# Binder design notebook: protein-tyrosine-phosphatase from Photobacterium

Target, protein-tyrosine-phosphatase (possibly one domain of it): MATHPFWTLPLEGAGSLLLTPCPGTKEADLASSIEQLKAAGATVVLTALESDELPENGVQALAKACEDAGLTWFHLPIEDDCAPAEGFEANWAAANAAAQAALNNGDNVVAHCKGGSGRTGLIAARIMLERGVAVDTLVPAIQALRPGAFTRQAHIDYIATFK

Starting design, the first parent: QHLSSAEERKRLLPKLYALMRRRQELEQQLRRLRRHHHRGKGGRRLERALREVDEEYERYLRRYNRYRRQ

Structures and effects alike are computed: each effect reflects how a structure prediction model rates the interface, and none has been confirmed by experiment.

## K10I + Y57S + R68W

Three binder positions changed together. K10, on helix 1, had no lasting contact with the target. Y57, on helix 2, hydrogen-bonded to the backbone of the target's T8 and packed against its L145. R68, in the loop after helix 2, hydrogen-bonded to the backbone of the target's G106.

The candidate ranked far worse than the parent, which was kept. The model could not place it reliably on the target, so there are no new contacts to read. Serine is much smaller than tyrosine and has no aromatic ring, which may have hurt at 57, but the three changes cannot be separated.

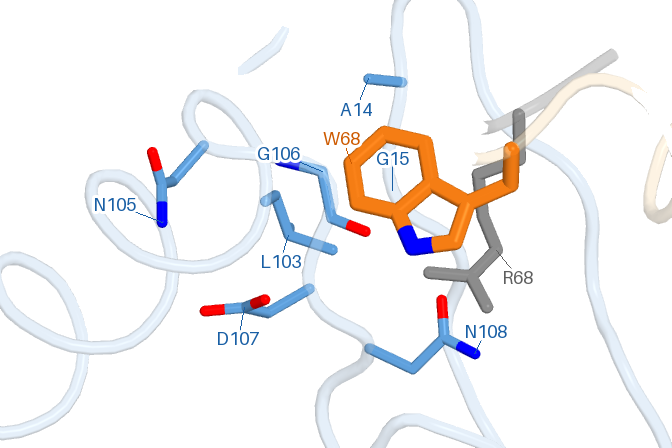
Close-up of R68W, with the variant laid onto the earlier design's pose: old side chain gray, new one orange, and target residues, including G106 and N108, blue. Here and below, any dashes link polar atoms that lie close in one sampled model; the description keeps to bonds found in a majority of the models.

## M20L

M20 sits on the binder's helix 1, where it packed against the target's P10, A141 and A144.

This candidate ranked about level with the parent, so the change was not carried forward. L20 kept A141 and A144, and exchanged P10 for L145. Both side chains are nonpolar and similar in size, which probably explains the small effect.

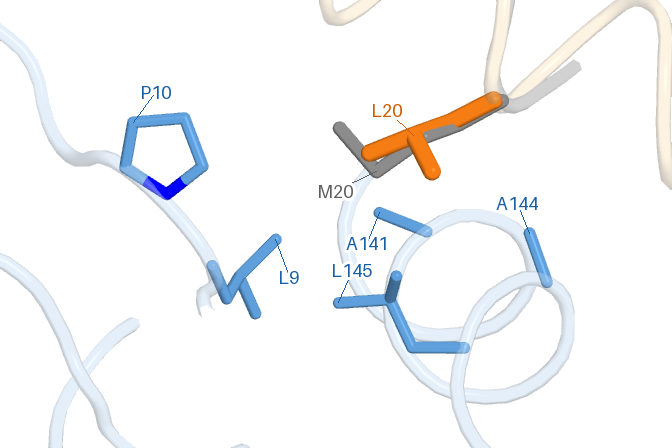
Close-up of M20L near the target's P10, A141, A144 and L145.

## R9E + Y57F + Y64R

R9, on helix 1, hydrogen-bonded to the backbone of the target's G13. On helix 2, Y57 made its contacts with T8 and L145, while Y64 packed on P10 and hydrogen-bonded to the backbone of L11.

The combination is expected to reduce affinity severely, and the parent stayed. E9 only grazed G13 and A14, and F57 touched T8 and P10 loosely. R64 did reach the backbone of L11 and A14, yet the binder's Y17, M20 and R23 each lost some packing. The reversed charge at 9 and the lost aromatic ring at 64 are both plausible causes; the test does not isolate either.

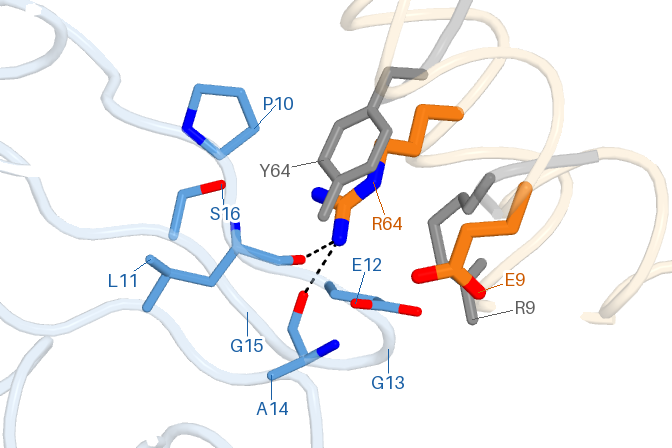
Close-up of Y64R and R9E beside the target's P10, L11, G13 and A14.

## L13I + Y17F + Y64F

L13 packed on the target's P10, L11 and E12. Y17, also on helix 1, hydrogen-bonded to the backbone of P10 and packed on P10, M128, T137 and A141. Y64 was still touching P10 and L11.

Again the candidate ranked far worse, and the parent was unchanged. No dependable pose came back. Both tyrosine-to-phenylalanine changes keep the ring but remove a hydroxyl, so lost hydrogen bonding may have contributed, alongside any effect of L13I.

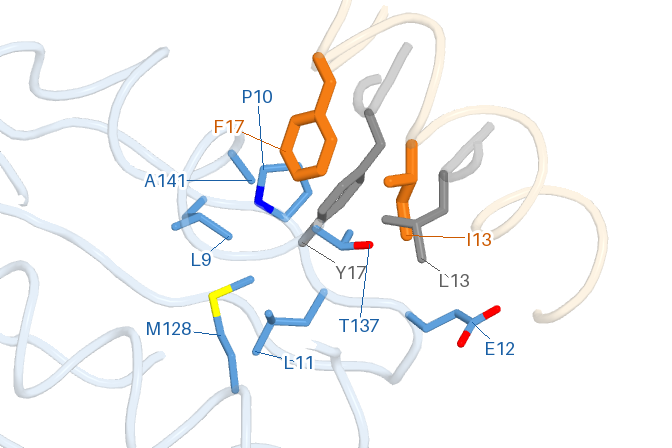
Close-up of Y17F and L13I near the target's P10, L11, E12, M128 and A141.

## Y64W

Here Y64 changed alone. In the parent it packed on the target's P10 and hydrogen-bonded to the backbone of L11.

The candidate ranked better and became the new parent, carrying Y64W forward. W64 packed on both P10 and L11 and hydrogen-bonded to S16, although R9 lost its bond to the backbone of G13. Tryptophan offers a larger aromatic surface while keeping a polar group, which likely suits this mixed patch of the target.

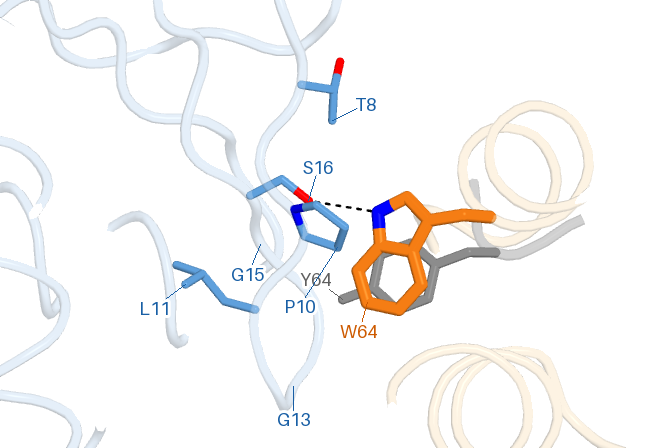
Close-up of Y64W near the target's P10, L11 and S16.

## L13R + L61E + N65F

With W64 now in place, L13 still packed on P10, L11 and E12. On helix 2, L61 packed on the target's T8, and N65 made only slight contact with that same residue.

Predicted affinity dropped sharply and the parent was retained. The binder had no trustworthy placement. Two nonpolar leucines had become charged residues, a likely penalty where they had packed on the target, though N65F cannot be cleared of blame.

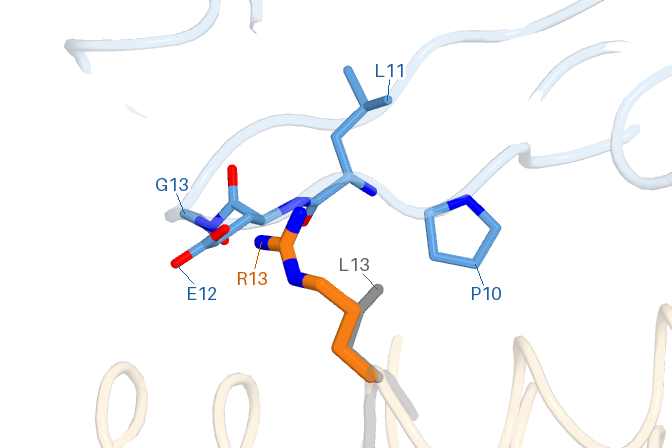
Close-up of L13R, with the variant laid onto the earlier design's pose, near the target's P10, L11 and E12.

## M20L, on the current parent

The same change was tried beside W64. M20 now packed on the target's A141 and A144.

It made no real difference to the ranking, and M20 stayed in the parent. L20 kept both alanines and added L145. One nonpolar side chain again appears to substitute for the other, with the extra contact bringing no clear predicted gain.

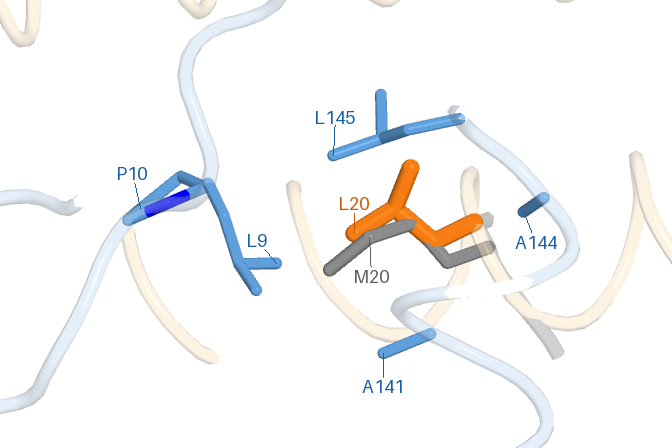
Close-up of M20L near the target's A141, A144 and L145.

## R68K

In this parent, the loop residue R68 made only loose contact with the target's A14, A40, G41, G106 and N108.

The candidate ranked worse, and R68 was kept. K68 actually gained hydrogen bonds, to the backbone of G106 and to N108. Elsewhere, W64 lost its bond to S16 and the binder's R69 lost a salt bridge with D107. Those losses may outweigh the local gain, even though positive charge was preserved at 68.

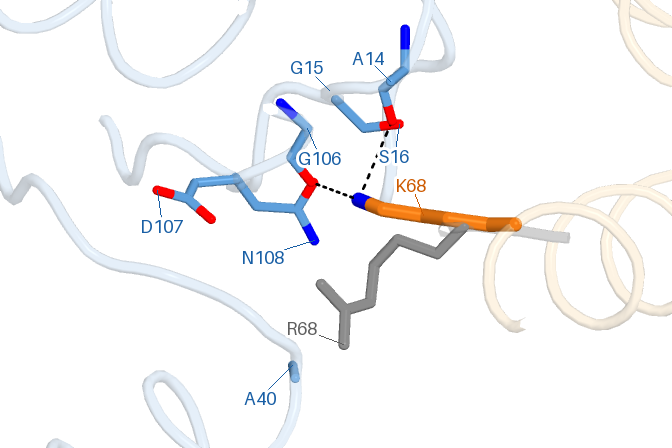
Close-up of R68K near the target's G106, D107 and N108.

## R9K + L13G + R21Q

All three sit on helix 1. R9 hydrogen-bonded to the backbone of the target's A14, L13 packed on P10, L11 and E12, and R21 hydrogen-bonded to the backbone of D136.

This set is expected to reduce affinity greatly; the parent held. The model settled on no reliable pose. Glycine has no side chain with which to replace leucine's packing, a probable contributor, but the effects of R9K and R21Q remain hidden within the group.

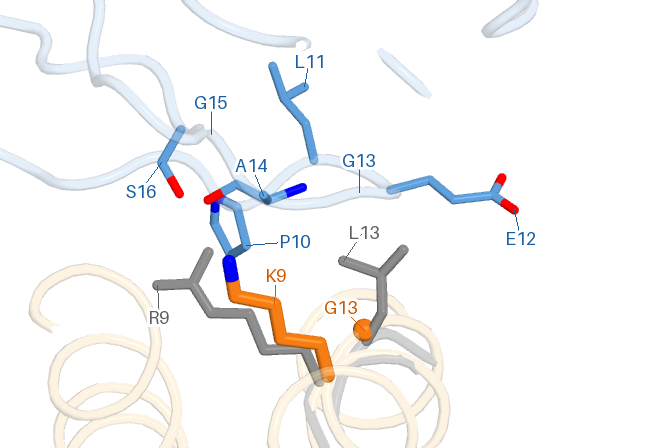
Close-up of L13G and R9K, with the variant laid onto the earlier design's pose, near the target's P10, L11, E12 and A14.

## R9H

R9 was then changed by itself, starting from the same hydrogen bond to the backbone of the target's A14.

The candidate ranked far worse, so arginine remained. Its placement on the target was not reliable. Histidine is shorter than arginine and usually carries less positive charge, which may leave it unable to do the same job. This single change points to R9 itself as important in the model.

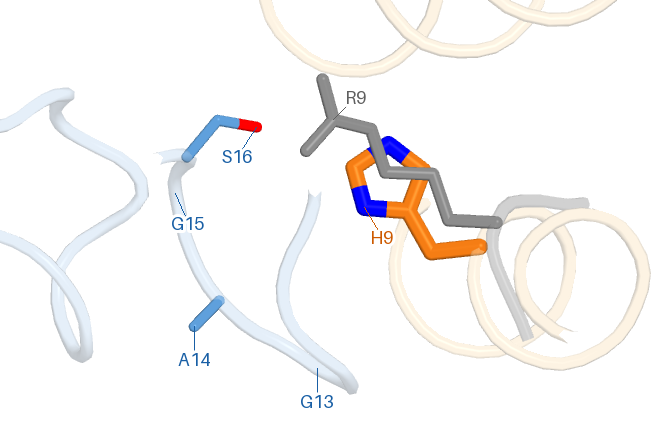
Close-up of R9H near the target's G13, A14 and S16.

## L16V

L16, on helix 1, packed on the target's P10.

Shortening it by one carbon is expected to reduce affinity strongly, and the parent was not replaced. V16 still packed on P10, and M20 gained L145. However, Y17 lost M128, R21 lost its bond to the backbone of D136, and R23 lost A144. The smaller valine may support the surrounding interface less well, since its own listed contact did not disappear.

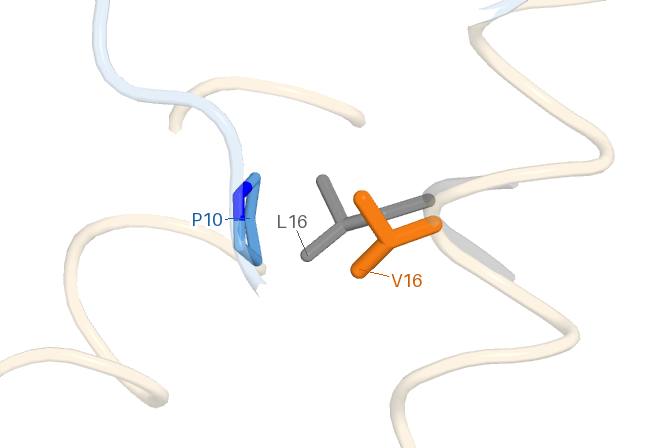
Close-up of L16V near the target's P10.

## R69K

R69, in the loop after helix 2, formed a salt bridge with the target's D107.

The candidate ranked about the same as the parent, and the change was not adopted. K69 made no lasting contact. Since the salt bridge vanished without a clear penalty, it probably contributes little to the predicted interface.

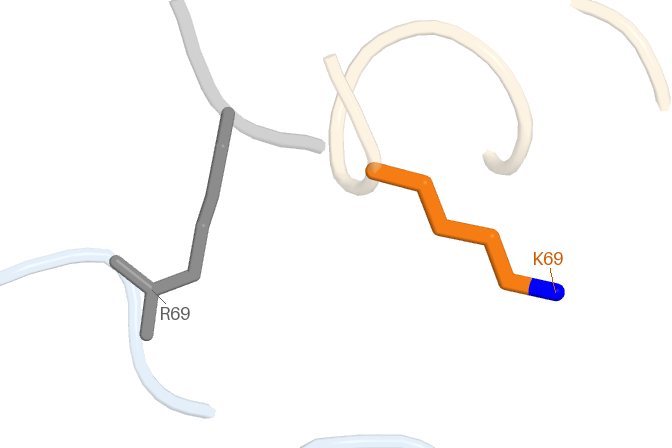
Close-up of R69K, with the old binder laid onto the new pose; no target residue is close enough to be drawn.

## R23K + W64F + R69Y

R23, on helix 1, packed on the target's A144. W64 packed on P10 and L11 and hydrogen-bonded to S16, while R69 held its salt bridge with D107.

Together these changes ranked far worse, leaving the parent as it was. K23 lost its contact, and F64 kept only P10. Y69 did gain packing on G106 and a hydrogen bond to its backbone. Phenylalanine has no polar group to replace the bond to S16, a likely weakness at 64, but R23K may share the cost.

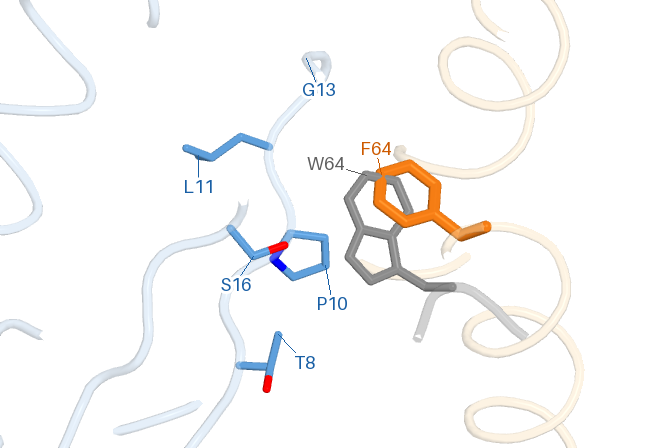
Close-up of W64F near the target's P10, L11 and S16.

## Q24F

Q24, on helix 1, packed on the target's P140, Q143 and A144 and hydrogen-bonded to the backbone of A144.

Predicted affinity was essentially unchanged, and glutamine stayed. F24 kept P140 and Q143 but lost A144, including the hydrogen bond. M20 gained L145 and R21 gained P140. The aromatic ring's nonpolar packing may roughly compensate for the lost polar contact.

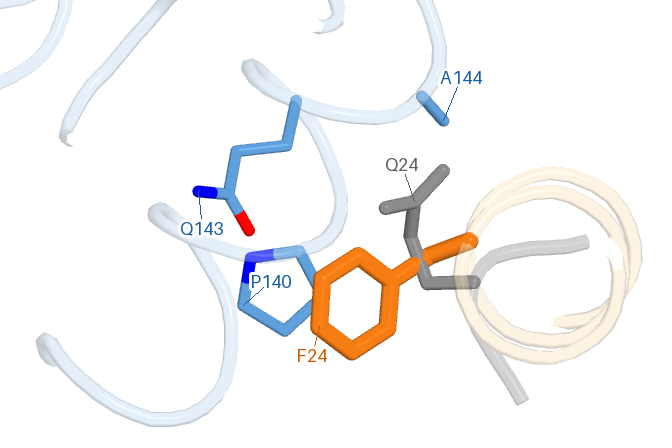
Close-up of Q24F near the target's P140, Q143 and A144.

## Y57D

Y57, on helix 2, packed on the target's L145 in this parent.

Its replacement ranked far worse, and Y57 was retained. No credible placement emerged. Aspartate is small and negatively charged, so it is a poor expected substitute for an aromatic ring beside a leucine. Unlike the earlier groups, this test isolates position 57.

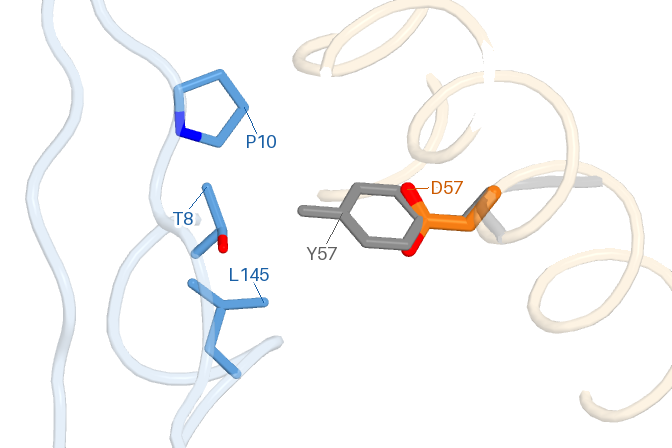
Close-up of Y57D, with the variant laid onto the earlier design's pose, near the target's T8, P10 and L145.

## L13F + M20L + E27Q

Three helix 1 positions changed. L13 packed on the target's P10, L11 and E12, M20 packed on A141 and A144, and E27 had no lasting contact.

The candidate ranked better and became the new parent, with all three changes carried forward. F13 packed on the same three residues, L20 on A144 and L145, and Q27 hydrogen-bonded to the backbone of A144. Phenylalanine's larger nonpolar surface and glutamine's lack of charge may both help. M20L alone had made little difference, so the gain probably depends on L13F, E27Q or the combination.

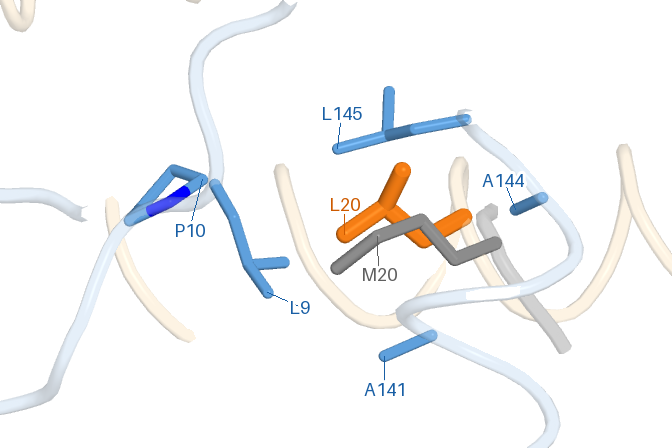
Close-up of M20L near the target's A141, A144 and L145.

## Q24H

Q24 now packed on the target's P140, Q143 and A144 and hydrogen-bonded to Q143.

This candidate was rated about equal to the parent, and histidine was not adopted. H24 kept P140, Q143 and the hydrogen bond. Small packing losses occurred at Y17 and R21. Histidine can still offer both a ring and polarity, consistent with the minor effect.

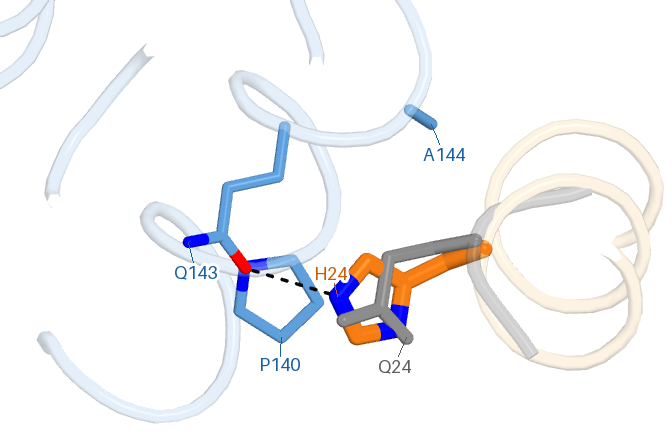
Close-up of Q24H near the target's P140, Q143 and A144.

## S5A + L12A + E47Q

S5 and L12, on helix 1, and E47, on helix 2, had no lasting contact with the target.

The set ranked far worse, and the parent stood. None of the new residues touched the target either. L20 gained A141 and R68 gained a bond to the backbone of G106, while Y17 lost its packing on P10. These contacts do not explain so large a drop. Replacing leucine with the smaller alanine might weaken the binder's own fold, but that remains a guess.

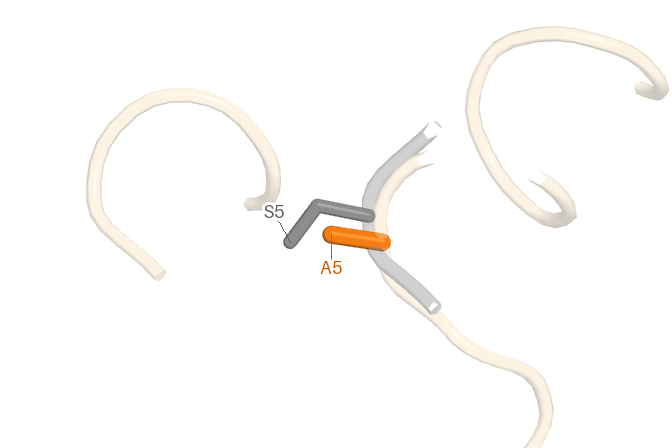
Close-up of S5A; no target residue is close enough to be drawn.

## The best design

The overall best design carries L13F, M20L, E27Q and Y64W. It ranked far better than the starting design, with a confidently predicted interface.

Final design: QHLSSAEERKRLFPKLYALLRRRQELQQQLRRLRRHHHRGKGGRRLERALREVDEEYERYLRRWNRYRRQ

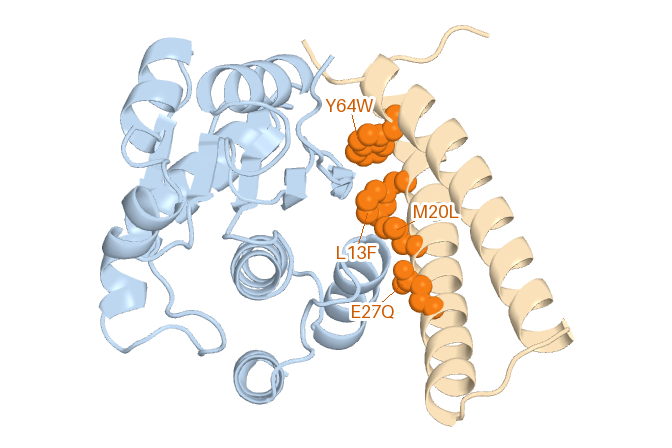
The whole final complex, with the target pale blue, the binder pale orange, and side chains that differ from the start shown as orange spheres.

## What this target wants from a binder

The predictions favor a nonpolar and aromatic face on the binder, bordered by selected polar contacts. Around the target's P10, L11 and E12, position 13 favors a sizeable nonpolar side chain: leucine worked and phenylalanine was part of an improvement. Isoleucine, arginine and glycine appeared only in failing groups, so their separate costs are unknown. L16 is worth keeping, because even valine was predicted to be costly.

At 64, tryptophan is the clearest single improvement, combining aromatic packing with a hydrogen bond to the target's S16. Phenylalanine and arginine fared badly there, though only in company. Y57 should stay aromatic and avoid negative charge, given the isolated failure of aspartate. Y17 makes many contacts, but its only replacement was tested within a group.

R9 is best left as arginine: histidine alone was strongly disfavored, and glutamate and lysine fell within poor groups. R68 also seems preferable to lysine. By contrast, position 20 accepts methionine or leucine, 24 accepts glutamine, phenylalanine or histidine, and 69 accepts lysine in place of arginine with little predicted change. Glutamine at 27 is promising but unproven on its own.

Finally, residues away from the target deserve care. The changes at 5, 12 and 47 were predicted to be very harmful together, despite touching nothing on the target.